# Designing a minibinder for nitrogen regulatory protein P-II

An isoleucine on a strand of nitrogen regulatory protein P-II offers a binder two kinds of contact: a backbone for hydrogen bonding and a branched side chain for packing. An 83-residue minibinder is modelled against this strand and the neighbouring loop and helical surface.

Target sequence: MHHRKRIEIVVERVRADDVTDLLDRLGATGWTILPVLSGRGRRGVRLGGDLSGVLDNVVIVCIASEAVTARVLDASDELLGARPAIVSITDCTVLRADHF

Starting binder: MEIRYAVKSFPDGENKLIVERGDEVRELIFLATKKNYTDEDIQELAREVSEVFGGEKVEVLYHSEYAVMYKVGRIIIPFLLRR

Computed backbone of the complex, before any changes:
């Protein structure tokens, strides 16, 4: 059992390559981009978020060590650029540490 | 009880945490304006995070010039700090 962080980053599609390039530079071993296919008004966020722009956003998922996670958050200026982002992090467990 | 949450961070230093616990929705808006946040500042903010989670215990996992991570159970709340 190996503990990792599951990082989800919701950004506009135009930012996706910048974010994944950043993840690669910071030592992430992999990432997945998920399209946002449908959405509902944000009840819990109350940010005035724009789920009506489903095609404009993607979710980038990265499973990373604590060290990589800290580096990602420390690169906050580049992570955001000139745009807001939603960042979610949860603890997770992986069976094969050498893949994550 | 089901908990849903999101943190949206903005380039101007604003961090919005929204927590939905059942039918109750709480929001914390934290505008990161200090160049340096002391451990005491971070602990004071941790109390505000605890409050929006209904008083759950909050642990500081990480604190740097650029970010802080709070742990609430299995949930990790990242706030991006202003440089």
């Amino acid at each position: 059992m190996h503990h990792r962080k599951r990082i989800e980053i919701v950004v506009e599609r135009v930012r996706a390559d910048d974010v994944t390039d950043l993840l690669d530079r910071l030592g992430a071993t992999g990432w997945t981009i998920l399209p946002v296919l449908s959405g509902r008004g944000r009840r819990g966020v109350r940010l005035g978020g724009d789920l009506s722009g489903v095609l404009d956003n993607v979710v980038i998922v990265c499973i990373a060590s604590e060290a990589v996670t800290a580096r990602v958050l420390d690169a906050s200026d580049e992570l955001l650029g000139a745009r807001p982002a939603i960042v979610s992090i949860t603890d997770c467990t992986v069976l094969r540490a050498d893949h994550f | 009880m089901e908990i849903r949450y999101a943190v949206k961070s903005f380039p101007d230093g604003e961090n919005k945490l929204i927590v939905e616990r059942g039918d109750e929705v709480r929001e914390l808006i934290f505008l990161a304006t200090k160049k340096n946040y002391t451990d005491e500042d971070i602990q004071e903010l941790a109390r505000e995070v605890s409050e929006v989670f209904g008083g759950e215990k909050v642990e500081v996992l990480y604190h740097s010039e650029y970010a802080v991570m709070y742990k609430v159970g299995r949930i990790i709340i990242p706030f991006l700090l202003r440089r």

All structures and outcomes are computed rather than measured, with binding changes reflecting how a structure prediction model scores each interface. Every variant is made from, and compared with, the current lead, initially the starting binder.

## The first strand and the surrounding sheet

What does K16I/I18Q do in the binder's second strand?

Prediction: Predicted binding is far weaker. Neither original residue has a steady target contact, yet the variant cannot be placed reliably on P-II. The contacts do not explain this, and the two substitutions' effects cannot be separated.

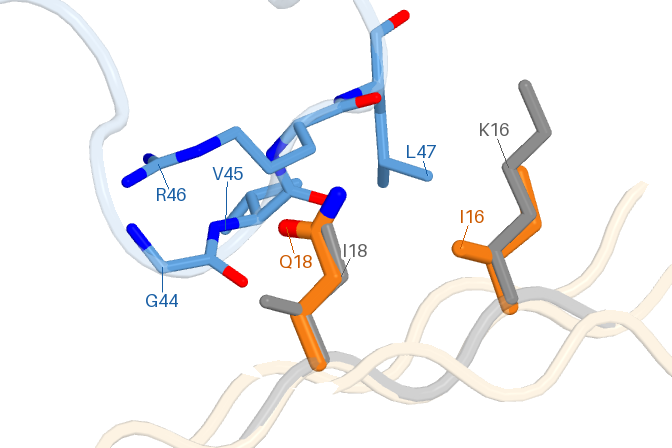
K16I/I18Q is overlaid on the earlier pose near target V45, R46 and L47, with old side chains gray, new ones orange and target residues blue. Each close-up shows one of several predicted models, with close polar atoms joined by dashes; a bond that most other predictions lack is treated as absent in the text.

How does I75V fare in the binder's sixth strand?

Prediction: It is predicted to be neutral, and the current lead stays. Binder I75 only grazes target I89, and the shorter valine makes no lasting contact. A hydrogen bond from binder R74 to the backbone of target D91 also disappears, at no evident cost.

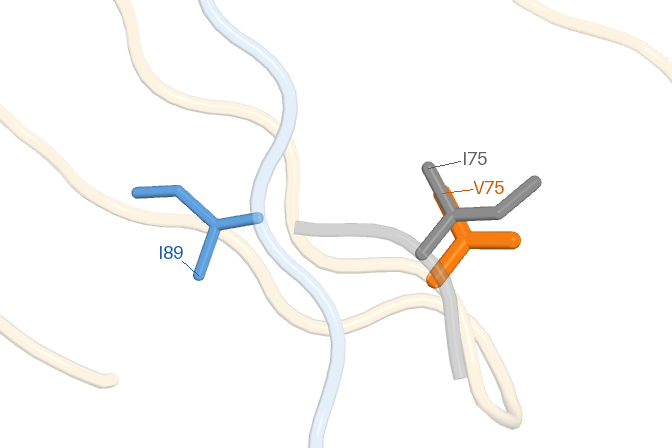
I75V is shown beside target I89.

What follows from I18W/A67I?

Prediction: The pair is far inferior by the score. Binder A67, in the fifth strand, rests against target L73, while binder I18 has no regular partner. The variant has no dependable pose. Either larger side chain might crowd its surroundings.

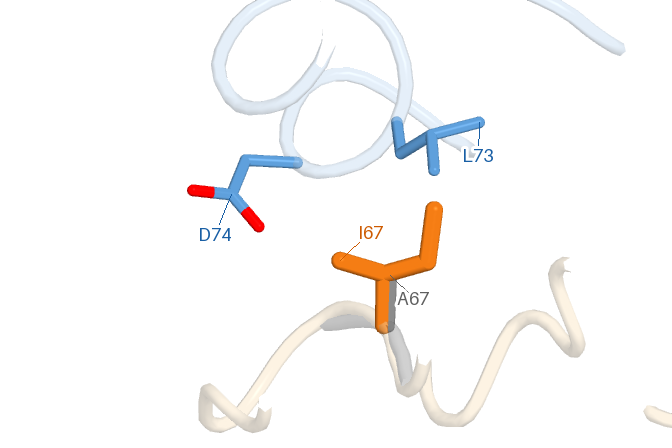
A67I is laid onto the earlier pose beside target L73 and D74.

How does A6R affect the binder's first strand?

Prediction: It is predicted to be strongly deleterious. Binder A6 just brushes target I86, and with arginine the binding arrangement becomes uncertain. A long, charged side chain may disturb the adjacent backbone pairing of binder V7 with target V87.

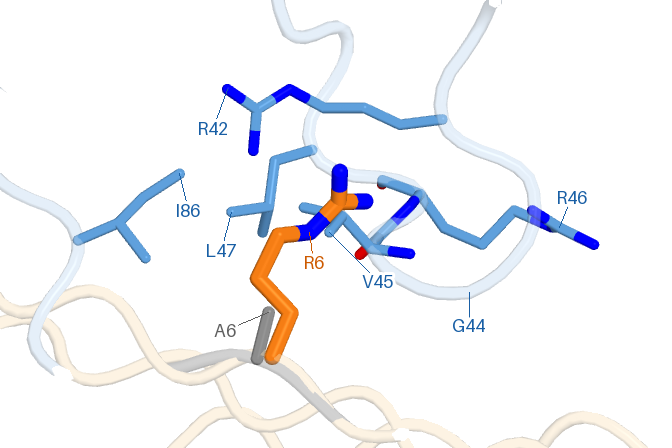
A6R is overlaid on the earlier pose near target R42, R46 and I86.

What happens with K8V/I76A?

Prediction: Modelled binding weakens sharply. Binder K8 lies against target P84 and I86, while binder I76, in the sixth strand, contacts target K5 and I89 and pairs with the I89 backbone. Shortening both leaves no trustworthy pose, plausibly through lost packing at either position.

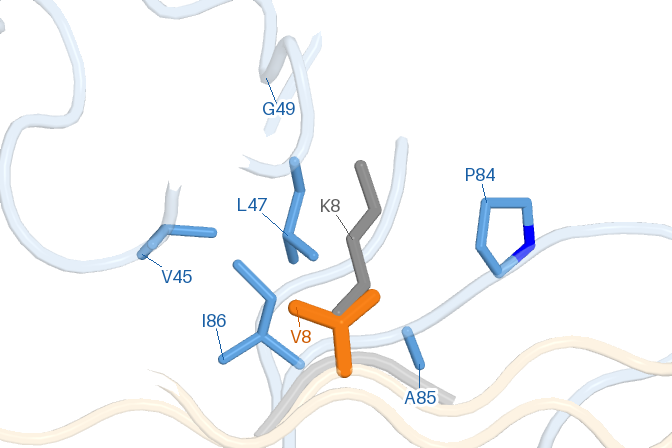
K8V is superimposed on the earlier pose near target P84, A85 and I86.

## The loops beside the target strand

What is the effect of P11K/I18V?

Prediction: By the score, this variant is much inferior. Binder P11, in the loop after the first strand, nestles against target A82 and R83, whereas binder I18 has no consistent contact. No convincing complex emerges. Losing the proline's packing is one possible cause, but this pair cannot establish it.

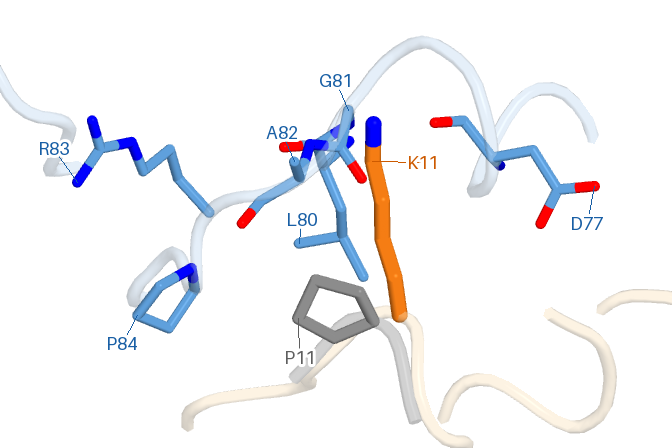
P11K is laid onto the earlier pose near target A82, R83 and P84.

How does R74K fare in the loop before the binder's sixth strand?

Prediction: Predicted binding is stronger, and this variant becomes the current lead. Arginine donates a hydrogen bond to the backbone of target D91; lysine keeps the positive charge but has no steady partner. Hydrogen bonds from binder Y5 and I76 to the target I89 backbone also vanish, as does packing between binder L80 and target L73. These losses leave the improvement unexplained.

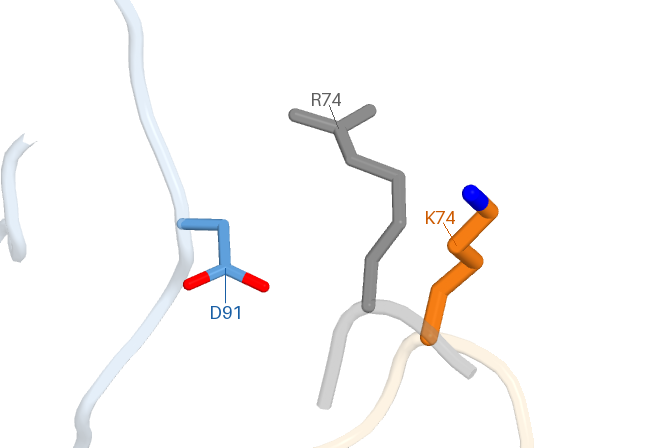
R74K is shown next to target D91.

## The sixth strand against target I89

With K74 carried forward, what does E27Q/P78L do?

Prediction: The pair is predicted to be highly deleterious. Binder P78 fits against the hydrophobic patch of target L73, V87 and I89, while binder E27, in the third strand, makes no sustained contact. The variant's placement is unreliable. Leucine may fit the patch less well than proline's compact ring, although E27Q could also contribute.

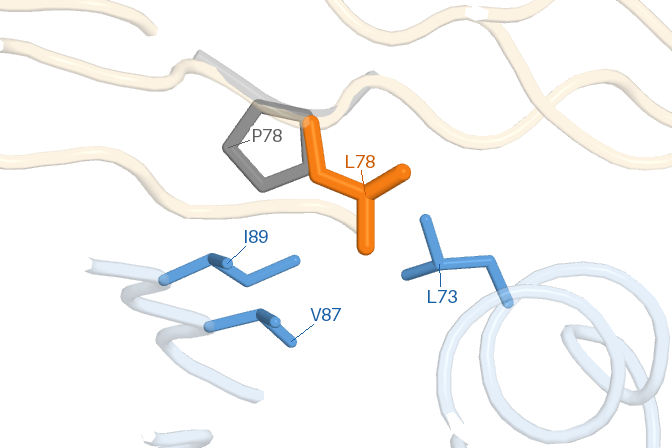
P78L is overlaid on the earlier pose against target L73, V87 and I89.

What comes of E20W/I76G?

Prediction: Computed binding is much weaker. Binder E20, in the second strand, has no stable target partner, but binder I76 touches target K5, I89 and T90 in the current lead. Glycine removes that side chain and makes the backbone more flexible, which might explain why no clear pose remains. The tryptophan's share is unknown.

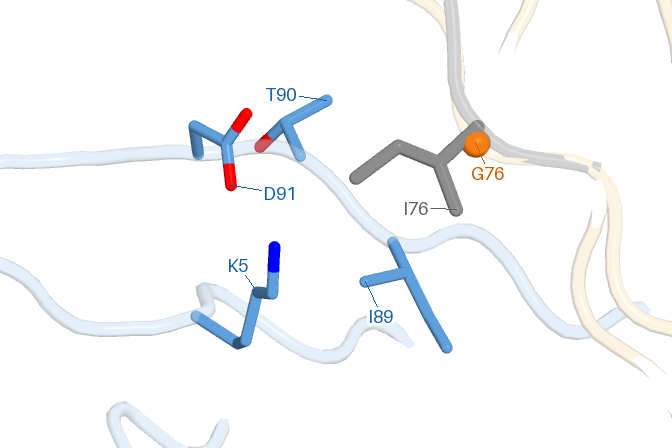
I76G is laid onto the earlier pose near target K5, I89 and T90.

How does F10K/I76V compare?

Prediction: It scores as far inferior. Binder F10 loses the aromatic ring that lies against target P84, and binder I76 loses a carbon from the side chain that meets target K5, I89 and T90. The resulting complex is uncertain, and either loss of nonpolar surface could be responsible.

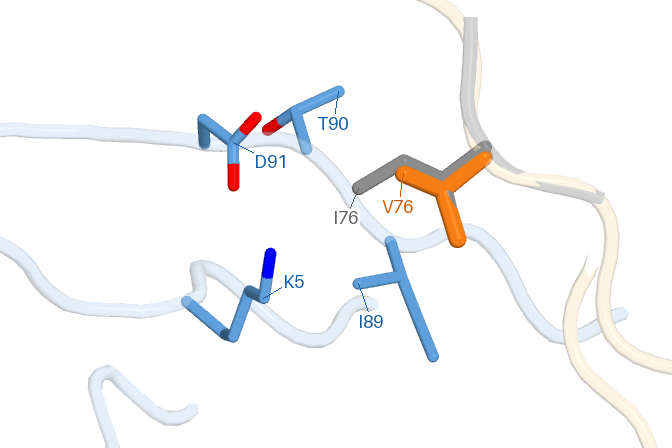
I76V is superimposed on the earlier pose beside target K5, I89 and T90.

What does I76T do alone?

Prediction: Predicted binding becomes far weaker. Isoleucine's packing against target K5, I89 and T90 gives way to an unreliable pose. Threonine is also branched, but smaller and polar, suggesting that this position needs isoleucine's hydrophobic bulk. That reading fits the paired variants carrying alanine, glycine and valine here.

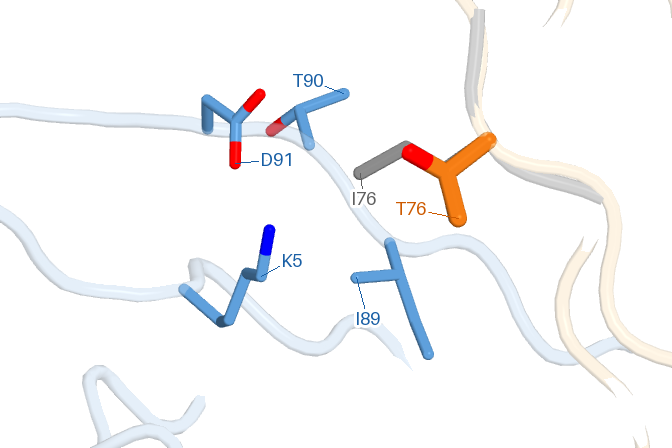
I76T is overlaid on the earlier pose near target K5, I89 and T90.

## The first two strands and the flanking loops

How does I18Y fare?

Prediction: Predicted binding is essentially unchanged, so the current lead keeps I18. Tyrosine reaches target L47, where isoleucine has no steady contact, showing that an extra contact need not help. Tolerance of this ring also cautions against blaming position 18 for the earlier paired results.

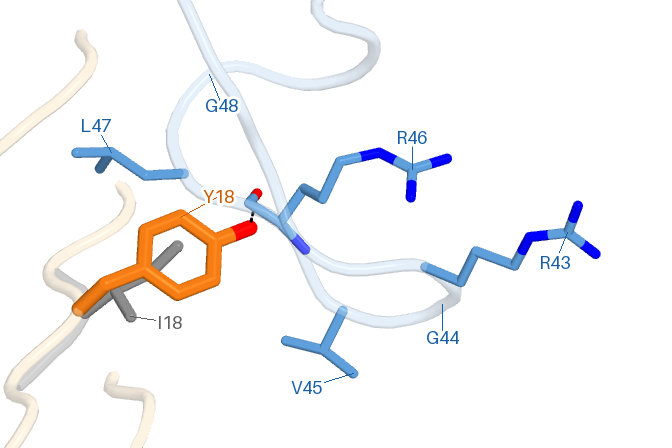
I18Y is shown near target V45, R46 and L47.

What does P11K do by itself?

Prediction: This substitution is predicted to be severely deleterious. In the current lead, binder P11 sits against target A82, R83 and P84; with lysine, no credible pose is found. Proline probably both shapes the binder loop and supplies compact packing, and a positive charge may be unwelcome near target R83.

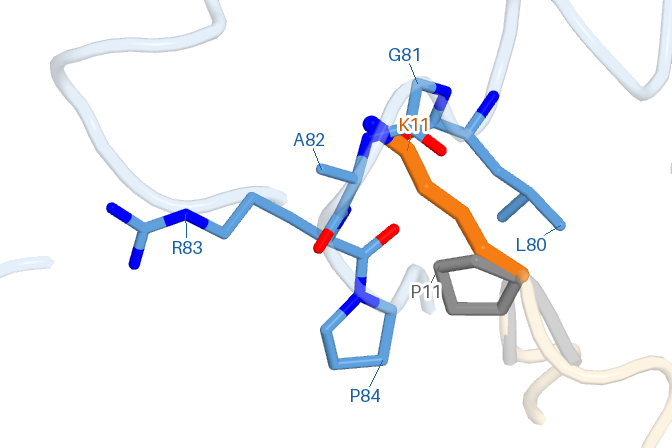
P11K is laid onto the earlier pose beside target A82, R83 and P84.

What is the result of S9L/K74M?

Prediction: The variant is superior by the score and becomes the current lead. Binder L9 keeps serine's contact with target L80 and its backbone hydrogen bond with target A85, and adds packing against target V87. Unlike the lysine, binder M74 touches target D91 and T93 and pairs with the D91 backbone.

Binder Y5 also gains packing against target S88 and hydrogen bonds to target T90 and the I89 backbone, while binder R82 loses a salt bridge with target D77. Leucine plausibly suits its nonpolar neighbours better than serine, and methionine may secure the other end of the target strand, but neither earns the credit alone.

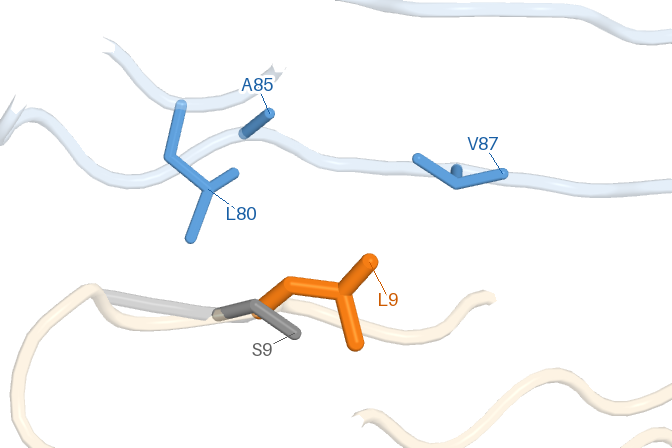
S9L is shown with target L80, A85 and V87.

With L9 and M74 carried forward, how does P11K/M69V fare?

Prediction: Modelled binding is far weaker. Binder P11 now contacts target L80, A82, R83 and P84, and binder M69, in the fifth strand, lies across target T69, A70 and L73. The variant lacks a well-supported pose. P11K may be enough to explain this, given its earlier result, so the effect of M69V remains open.

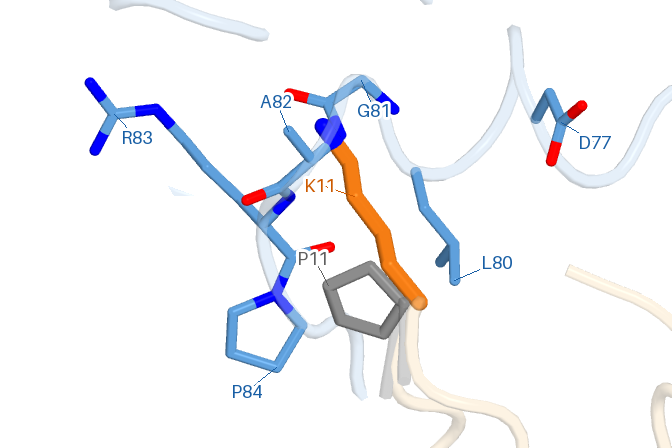
P11K is overlaid on the earlier pose near target L80, A82, R83 and P84.

What does V7L/F10I do in the first strand?

Prediction: The pair is predicted to be strongly deleterious. Binder V7 pairs its backbone with target V87, and binder F10 leans on target P84; after the substitutions, the binder's placement is in doubt. Leucine favors strands less than valine does, and isoleucine lacks a flat ring to lay against proline, so either could contribute.

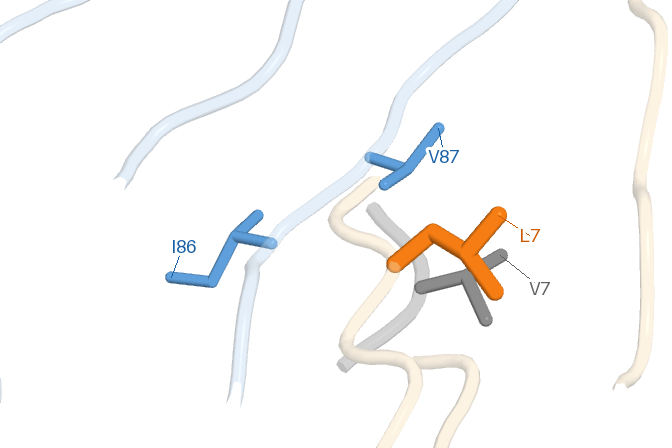
V7L is superimposed on the earlier pose beside target I86 and V87.

## The whole interface

The best design carries S9L/R74M relative to the start. Its predicted binding is far stronger than the starting binder's, and its interface is modelled with confidence.

Final binder: MEIRYAVKLFPDGENKLIVERGDEVRELIFLATKKNYTDEDIQELAREVSEVFGGEKVEVLYHSEYAVMYKVGMIIIPFLLRR

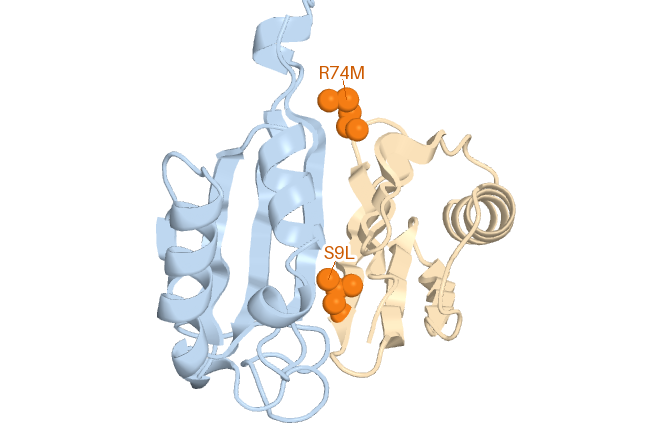
The final complex shows the target in pale blue and the binder in pale orange, with the S9L/R74M side chains as orange spheres.

The predictions favor a binder that hydrogen-bonds along the target backbone from A85 to D91, using binder Y5, V7, L9, M74 and I76. The clearest side-chain preferences are hydrophobic isoleucine at 76 and compact proline at 11, with leucine at 9 and methionine at 74 favored as a pair.

Around these, the model places nonpolar binder A67, M69, P78 and L80 against target L73, and binder K8 and F10 against target P84. Hydroxyls on binder Y62 and S64 bond to target D74, and binder K71 forms a salt bridge with target D91. No variant tests these supporting positions individually.

The predictions argue against arginine at binder position 6, lysine at 11, and a smaller, polar residue at 76. They tolerate tyrosine at 18 and valine at 75, and overall favor close nonpolar packing around an intact strand pairing.